Side chains at the interface of a minibinder and kynurenine formamidase

The surface this binder covers consists mostly of loops, which offer exposed backbone, aromatic rings and acidic side chains. It belongs to kynurenine formamidase from an unclassified Chloroflexota bacterium. All structures and binding outcomes described here come from computation, and none has been measured.

Target sequence: MNFKELYDISVSLRPGLAVWPGDPSLELEKIGTISGGGVANITKILASAHTGTHMDAPVHFIDGATGIDQFSLDALVGTVYVLDFTHLDHHIGAADLDASGLPAGAERVLFKTTNSAIWDDPSEFHTDYIALAPDGAQWLVDRGIKLVGNDYLSIEQFEPSRPDTHYTLLGKKVVVVEGVDLRGIEPGEYTIFALPIKIKDADGAPARVLLGRN

Starting binder, 70 residues: GRYKVKIKLFEISKNGYFPKLVAKLASDEEISDEETAKLTEEAEKVKEEYEKEAEEKGEDVRFDLQEVKK

Predicted complex (target, then binder):
């Protein structure tokens, strides 16, 4: 496997990174330091499962459903299309997807929107991000999409406050990737590696997400 | 150091799906750490007022402050 180009589309987890309101903020506690006379540097990490670049499991919104450690690996690695929605000032709907040029038989999609510019200064939570509207979520399910990703902390529109997009996607076990950074990524075809931390039964996990292109 | 500071107050309902932005405090200019502490204290007082009002109305909500320094 040889990629001419390899891109890291993950945001850095660091103190002060914006989180969904009400979620726990990232804390990094050094419980031992070499500079403090210890033999090793050791850090305790406290974080939301849904911080930064992360993935949602069905159990996030559907009680008793599968956790983050139960994804089919075939969904997490393979051909992905980065769709150019940087011209939209509204949530992505079925009409936008119809016009997107997404090839027939596509299985994985990422949305490049004006959201990606937020990562220039990611310490503030924005309520006005571009998301996937409920009819767009149904469009993806109808086409057999296995993985969808958005370039901000949620794929769900902030207003109105109804989780219809999450229910539609997670109810059909579509892998949801949130918080990817698509600055400097040209729209087009890539290979994605979307690999969540293997936390048993968790409702989500941080992920390191890569795009390869030949 | 000196920063422009924004503090946002979000209401989080157990029966709602997403938080609401209910108040915002911001400096117009870059301010000192001491001035920031005063703005943060003011924001905590605003949060306490919202908490008291929600308790009086019997609402099942909590509140979260998010502070941003630039």
């Amino acid at each position: 496997m040889n990629f001419k180009e390899l891109y890291d589309i993950s945001v850095s987890l660091r103190p002060g990174l914006a989180v969904w309101p009400g979620d726990p903020s990232l804390e990094l506690e050094k419980i031992g330091t070499i500079s403090g006379g210890g033999v090793a540097n050791i850090t305790k990490i406290l974080a939301s499962a849904h911080t930064g670049t992360h993935m949602d499991a069905p159990v996030h919104f559907i009680d008793g459903a599968t956790g983050i450690d139960q994804f089919s690996l075939d969904a997490l690695v393979g051909t992905v299309y980065v769709l150019d929605f940087t011209h939209l000032d509204h949530h992505i709907g079925a009409a936008d997807l119809d016009a997107s040029g997404l090839p027939a038989g596509a299985e994985r999609v990422l949305f490049k929107t004006t959201n990606s510019a937020i990562w220039d200064d990611p310490s503030e939570f924005h309520t006005d991000y571009i998301a996937l509207a409920p009819d767009g979520a149904q469009w993806l399910v109808d086409r057999g999409i296995k993985l969808v990703g958005n370039d901000y902390l949620s794929i769900e529109q902030f207003e109105p406050s109804r989780p219809d997009t999450h229910y539609t996607l997670l109810g059909k076990k579509v892998v949801v990737v949130e918080g990817v950074d698509l600055r400097g990524i040209e729209p087009g075809e890539y290979t994605i590696f979307a690999l969540p931390i293997k936390i048993k039964d968790a409702d989500g996990a941080p992920a390191r997400v890569l795009l390869g292109r030949n | 150091g000196r920063y422009k500071v924004k503090i946002k107050l979000f209401e989080i309902s157990k029966n709602g799906y997403f938080p609401k932005l209910v108040a915002k405090l911001a400096s117009d200019e870059e301010i000192s750490d001491e001035e920031t502490a005063k703005l943060t204290e003011e924001a905590e007082k605003v949060k306490e007022e919202y908490e008291k009002e929600a308790e009086e109305k019997g609402e099942d909500v909590r509140f979260d402050l998010q502070e941003v320094k630039k």

On the binder's first strand, K6 and K8 form salt bridges with target E124, and F10 rests against target P21 and F125. In the following loop, F18 meets target S161, and P19 lies against target W20, P21 and F158. On the third strand, R62 and D64 hydrogen-bond to the target backbone at G22, and Q66 does so at V19.

With Y17W and V68K, the predicted association of binder and target deteriorates sharply. In the starting design, Y17 only grazes target S161, while V68 sits against target S123 and E124. The variant cannot be placed reliably on the target, so its contacts offer no explanation.

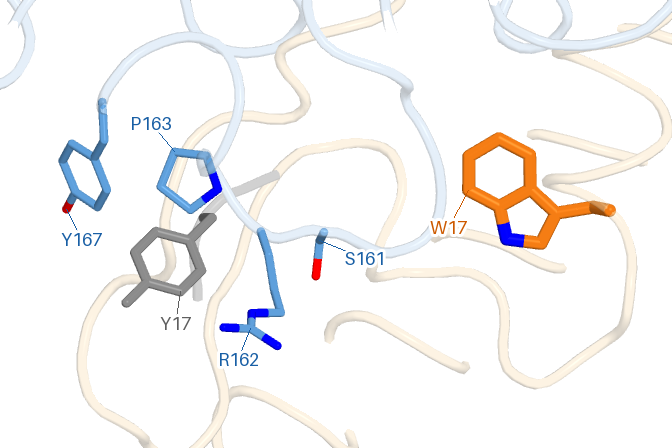
Y17W overlaid on the earlier pose, with the old side chain gray, the new one orange, and target S161, R162, P163 and Y167 blue. Here and below, any dashes link polar atoms that lie close in one sampled model; the text follows the consensus of the predictions, so the two can differ.

Following F18S and D64N, the complex shows improved predicted binding, and both edits are carried forward. S18 keeps the contact with target S161 and adds hydrogen bonds to it and to the backbone of target F158, while N64 holds target G22 as the aspartate did. Binder Y17 now settles among target W20, F61, E156, R162, P163 and H166, and hydrogen-bonds to S154 and S161. The smaller serine may let the loop sit closer, although neither edit is tested alone.

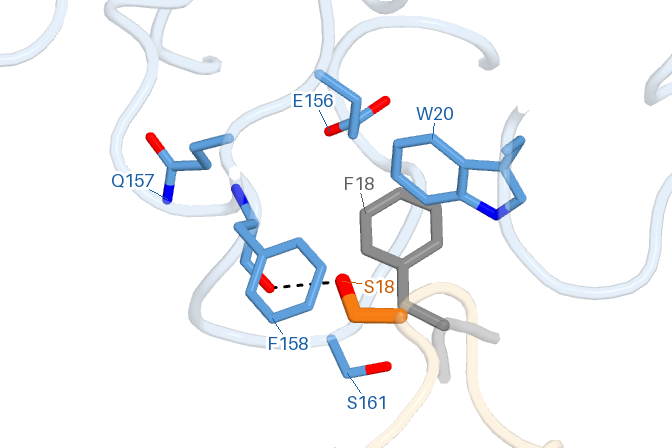
F18S beside target W20, E156, F158 and S161.

One would expect the Y17R, S18G and Q66K variant to bind far more weakly than the best design so far. No dependable binding geometry emerges. The edits remove the loop's tyrosine ring and serine hydroxyl, along with the amide that bonds to target V19, and any of these losses could matter.

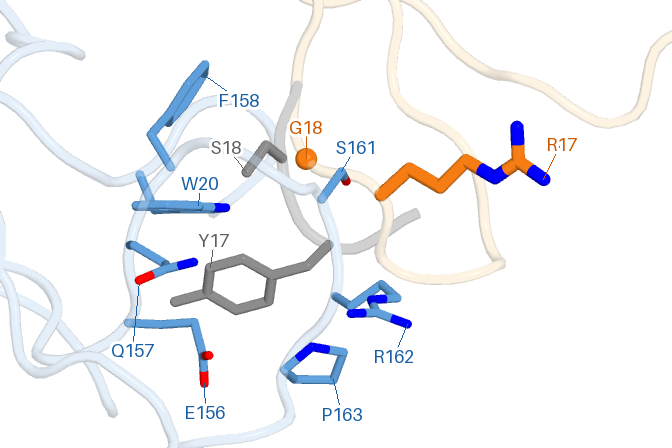
Y17R and S18G overlaid on the earlier pose, near target W20, F158 and S161.

If S18L, Q66F and V68I are applied, binding is predicted to drop steeply, leaving the binder's placement uncertain. Leucine and phenylalanine side chains cannot hydrogen-bond to the target backbone at F158 and V19, which is a plausible cost. Isoleucine also adds bulk beside target E124.

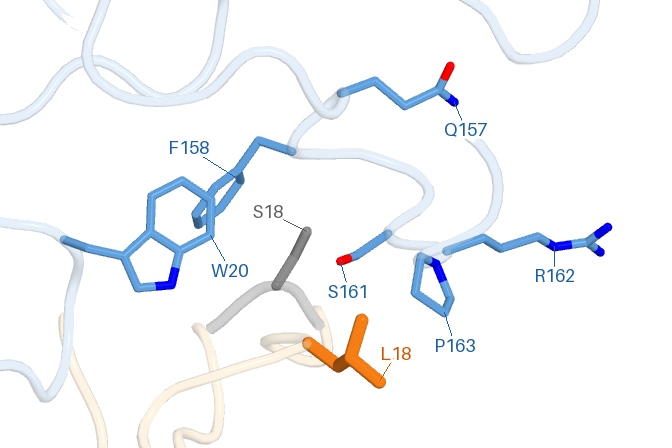
S18L among target W20, Q157, F158 and S161.

With Y17F and V68T, the modelled association becomes much weaker, and no clear docking arrangement remains. Both edits look conservative. However, phenylalanine lacks the hydroxyl for the bond to target S154, and threonine puts a polar group where valine touches target E124. Preserving shape alone appears insufficient at one or both positions.

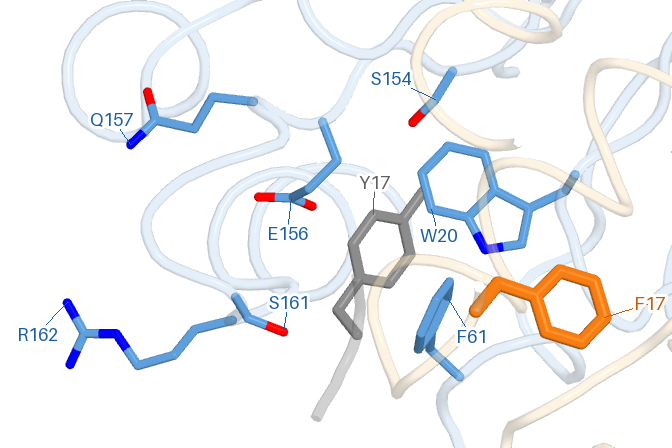
Y17F overlaid on the earlier pose, near target W20, F61 and S154.

Following K6Q, F10V and Y17R, the complex shows severely impaired predicted binding. The edits remove a charge paired with target E124, shrink the side chain against target P21, and put a flexible cation in the tyrosine's niche. With three changes and no trustworthy structure, their effects cannot be separated.

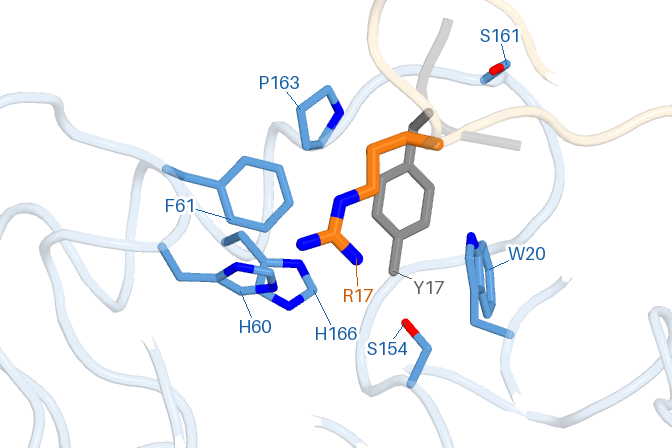
Y17R overlaid on the earlier pose, near target W20, H60, F61 and H166.

One would expect the N64D and K70R variant to bind more tightly than the best design so far, and it takes over that role. Position 64 returns to aspartate and keeps its bond to target G22. Where K70 had no lasting contact, R70 forms salt bridges with target D121 and E124. Arginine's broad, charged tip suits neighbouring carboxylates and offers a likely explanation, though the reversal at 64 may contribute.

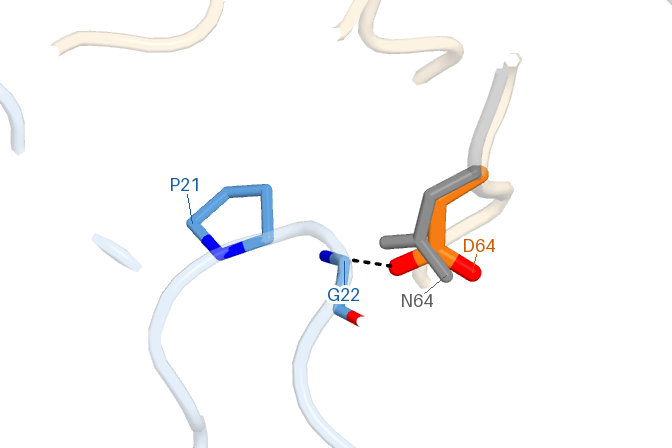
N64D beside target P21 and G22.

If F10W, G16N and R62T are applied, computed binding falls a long way. Beforehand, F10 lies against target P21 and F125, G16 brushes target S161, and R62 bonds to target G22. Threonine may be too short to reach that backbone, but the variant has no reliable pose in which to check.

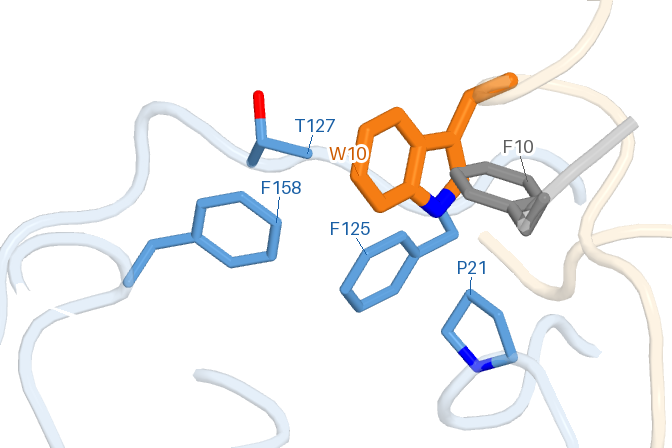
F10W overlaid on the earlier pose, near target P21, F125 and T127.

With K8A and P19R, the predicted association worsens greatly, and the binder finds no settled position. Alanine cannot reproduce the salt bridge from K8 to target E124 or its hydrogen bond to the backbone of target F125. Arginine replaces a compact, rigid ring that fits against target W20, P21 and F158, so it may disturb both packing and loop shape.

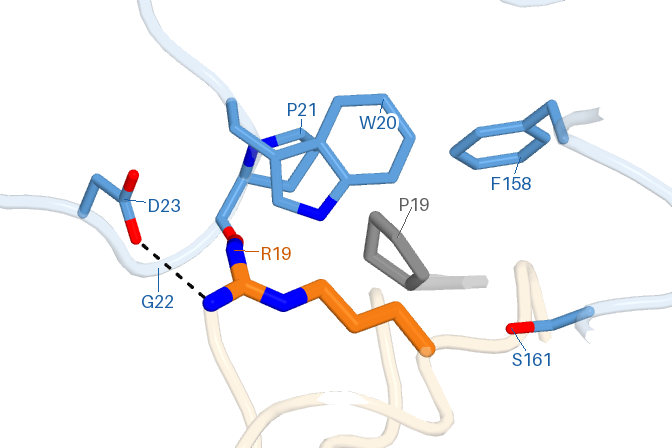
P19R among target W20, P21, D23 and F158.

Following F10I, Y17S and Q66L, the complex shows much poorer modelled binding, and its geometry is unresolved. Serine is probably too small to fill the space around Y17. The variant also gives up the ring against target P21 and F125 and the amide directed at target V19.

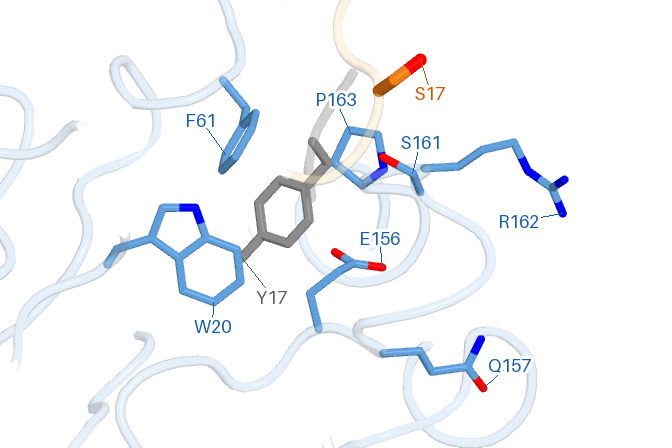
Y17S overlaid on the earlier pose, near target W20, F61 and P163.

One would expect the F10W, G16N and A26E variant to bind more tightly than the best design so far, and all three edits are kept. The larger ring of W10 retains target P21 and F125 and reaches T127, which may outweigh the loss of the bond from binder K8 to target F125. N16 only skims target S161, and E26, on the second strand, makes no steady contact. The same edits at 10 and 16 fared badly alongside R62T, which casts suspicion on that threonine, although a benefit from A26E cannot be excluded.

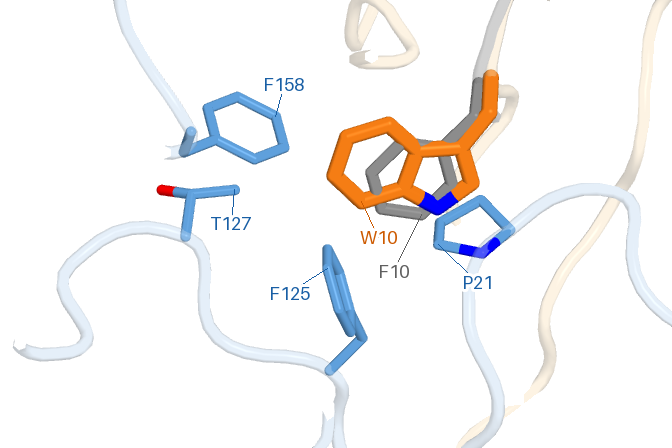
F10W beside target P21, F125, T127 and F158.

If I12F and N16D are applied, binding is expected to go down sharply. On the first strand, F12 touches target P21 and G22 as isoleucine did, and in the loop D16 leans more fully on target S161. However, binder R62 and D64 both lose their hydrogen bonds to target G22. The bulkier ring may displace these neighbours: an edit can keep its own contacts while others suffer.

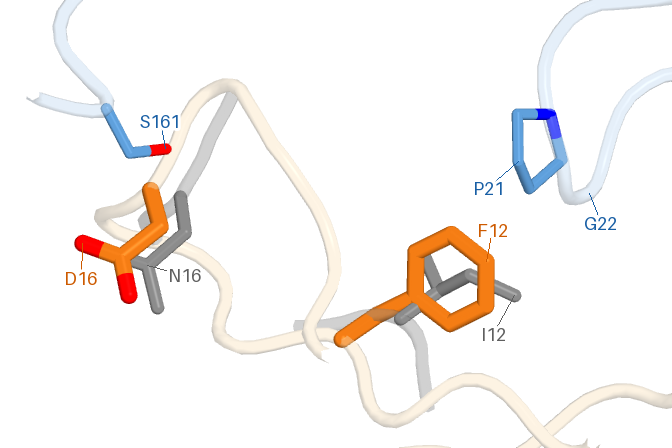
I12F and N16D with target P21, G22 and S161.

With R62T and V68Y, the computed association deteriorates markedly, and no convincing complex forms. This second setback involving R62T supports a role for the arginine's bond to target G22. Still, tyrosine might also be too large for the place valine occupies against target S123 and E124.

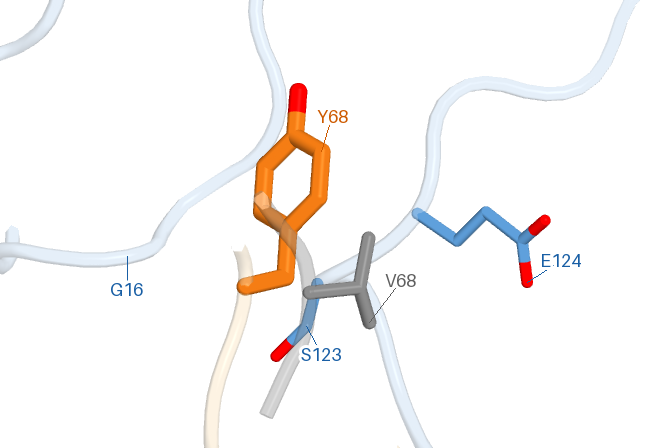
V68Y overlaid on the earlier pose, near target G16, S123 and E124.

Following K6V and I12V, the complex shows impaired predicted binding. V6 loses the lysine's salt bridge to target E124, V12 scarcely reaches target P21 and G22, and binder R70 lets go of target D121. Both replacements seem too short for their sites, and position 6 also loses its complementary charge.

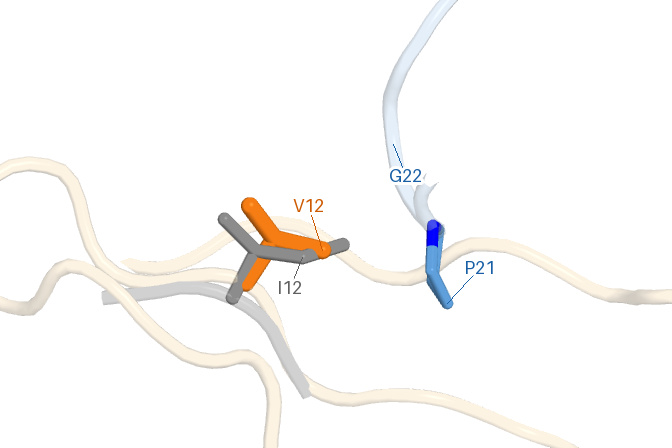
I12V beside target P21 and G22.

One would expect the Y17E and D64N variant to bind much more weakly than the best design so far. Of the tyrosine's broad contacts, E17 retains only a faint touch on target S161, and a new backbone hydrogen bond from binder N16 to that serine does not compensate. N64 still bonds to target G22 and was tolerated earlier, so the likelier cause is a glutamate ill suited to a partly aromatic niche containing target E156.

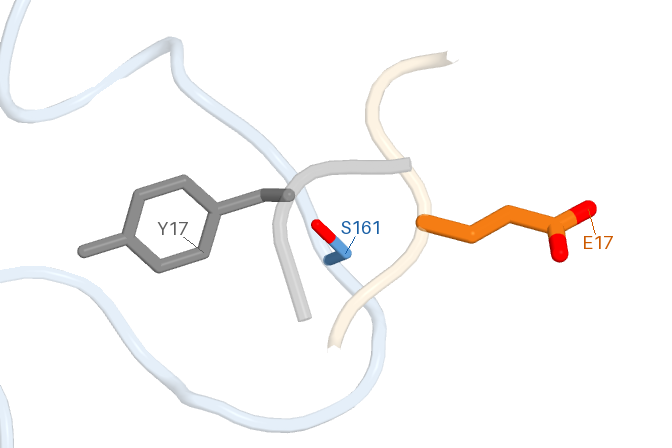
Y17E near target S161, with the old binder overlaid on the new pose.

If W10F and V68N are applied, predicted binding declines heavily. F10 no longer reaches target T127, N68 keeps target E124 but loses S123, and binder I12 slips off target G22. Thinner packing may be responsible, but these modest changes do not fully explain so large a drop.

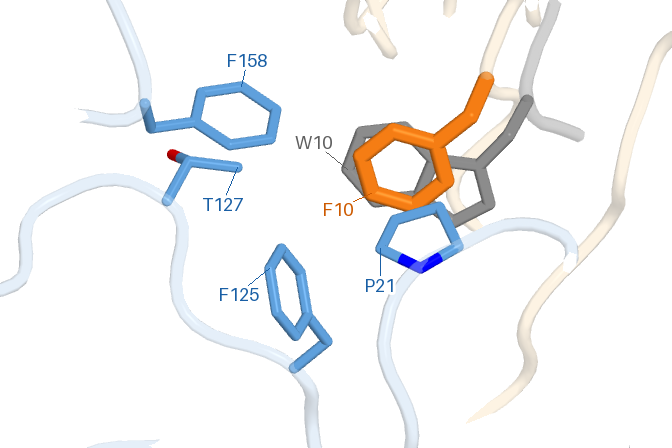
W10F beside target P21, F125, T127 and F158.

The best design overall carries F10W, G16N, F18S, A26E and K70R. It is predicted to bind far better than the start, with a confidently modelled interface.

Final sequence: GRYKVKIKLWEISKNNYSPKLVAKLESDEEISDEETAKLTEEAEKVKEEYEKEAEEKGEDVRFDLQEVKR

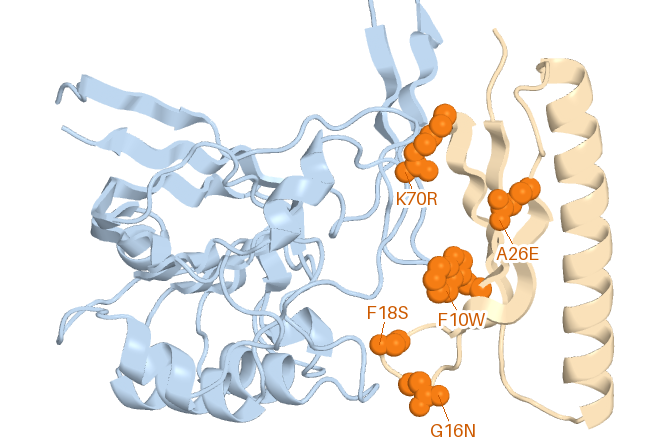
The whole final complex, with the target pale blue, the binder pale orange, and side chains that differ from the start as orange spheres.

Against this target, the predictions favor a binder loop with tyrosine at 17 to fill the niche by target W20 and F61 and bond to S154, a small hydrogen-bonding serine at 18, and proline at 19. Around target P21, they favor a large aromatic at binder position 10 and a medium-sized isoleucine at 12. Binder R62, Q66 and aspartate or asparagine at 64 supply polar groups for the exposed target backbone. Binder K6, K8 and R70 supply positive charge for the acidic patch at target D121 and E124, with a compact valine at 68 alongside.

The predictions disfavor replacing binder Y17 or V68, resizing I12, removing the lysines that face target E124, and giving up the hydrogen bonds to the target backbone. Because every variant combines edits, these preferences are firmer as a pattern than for any single position.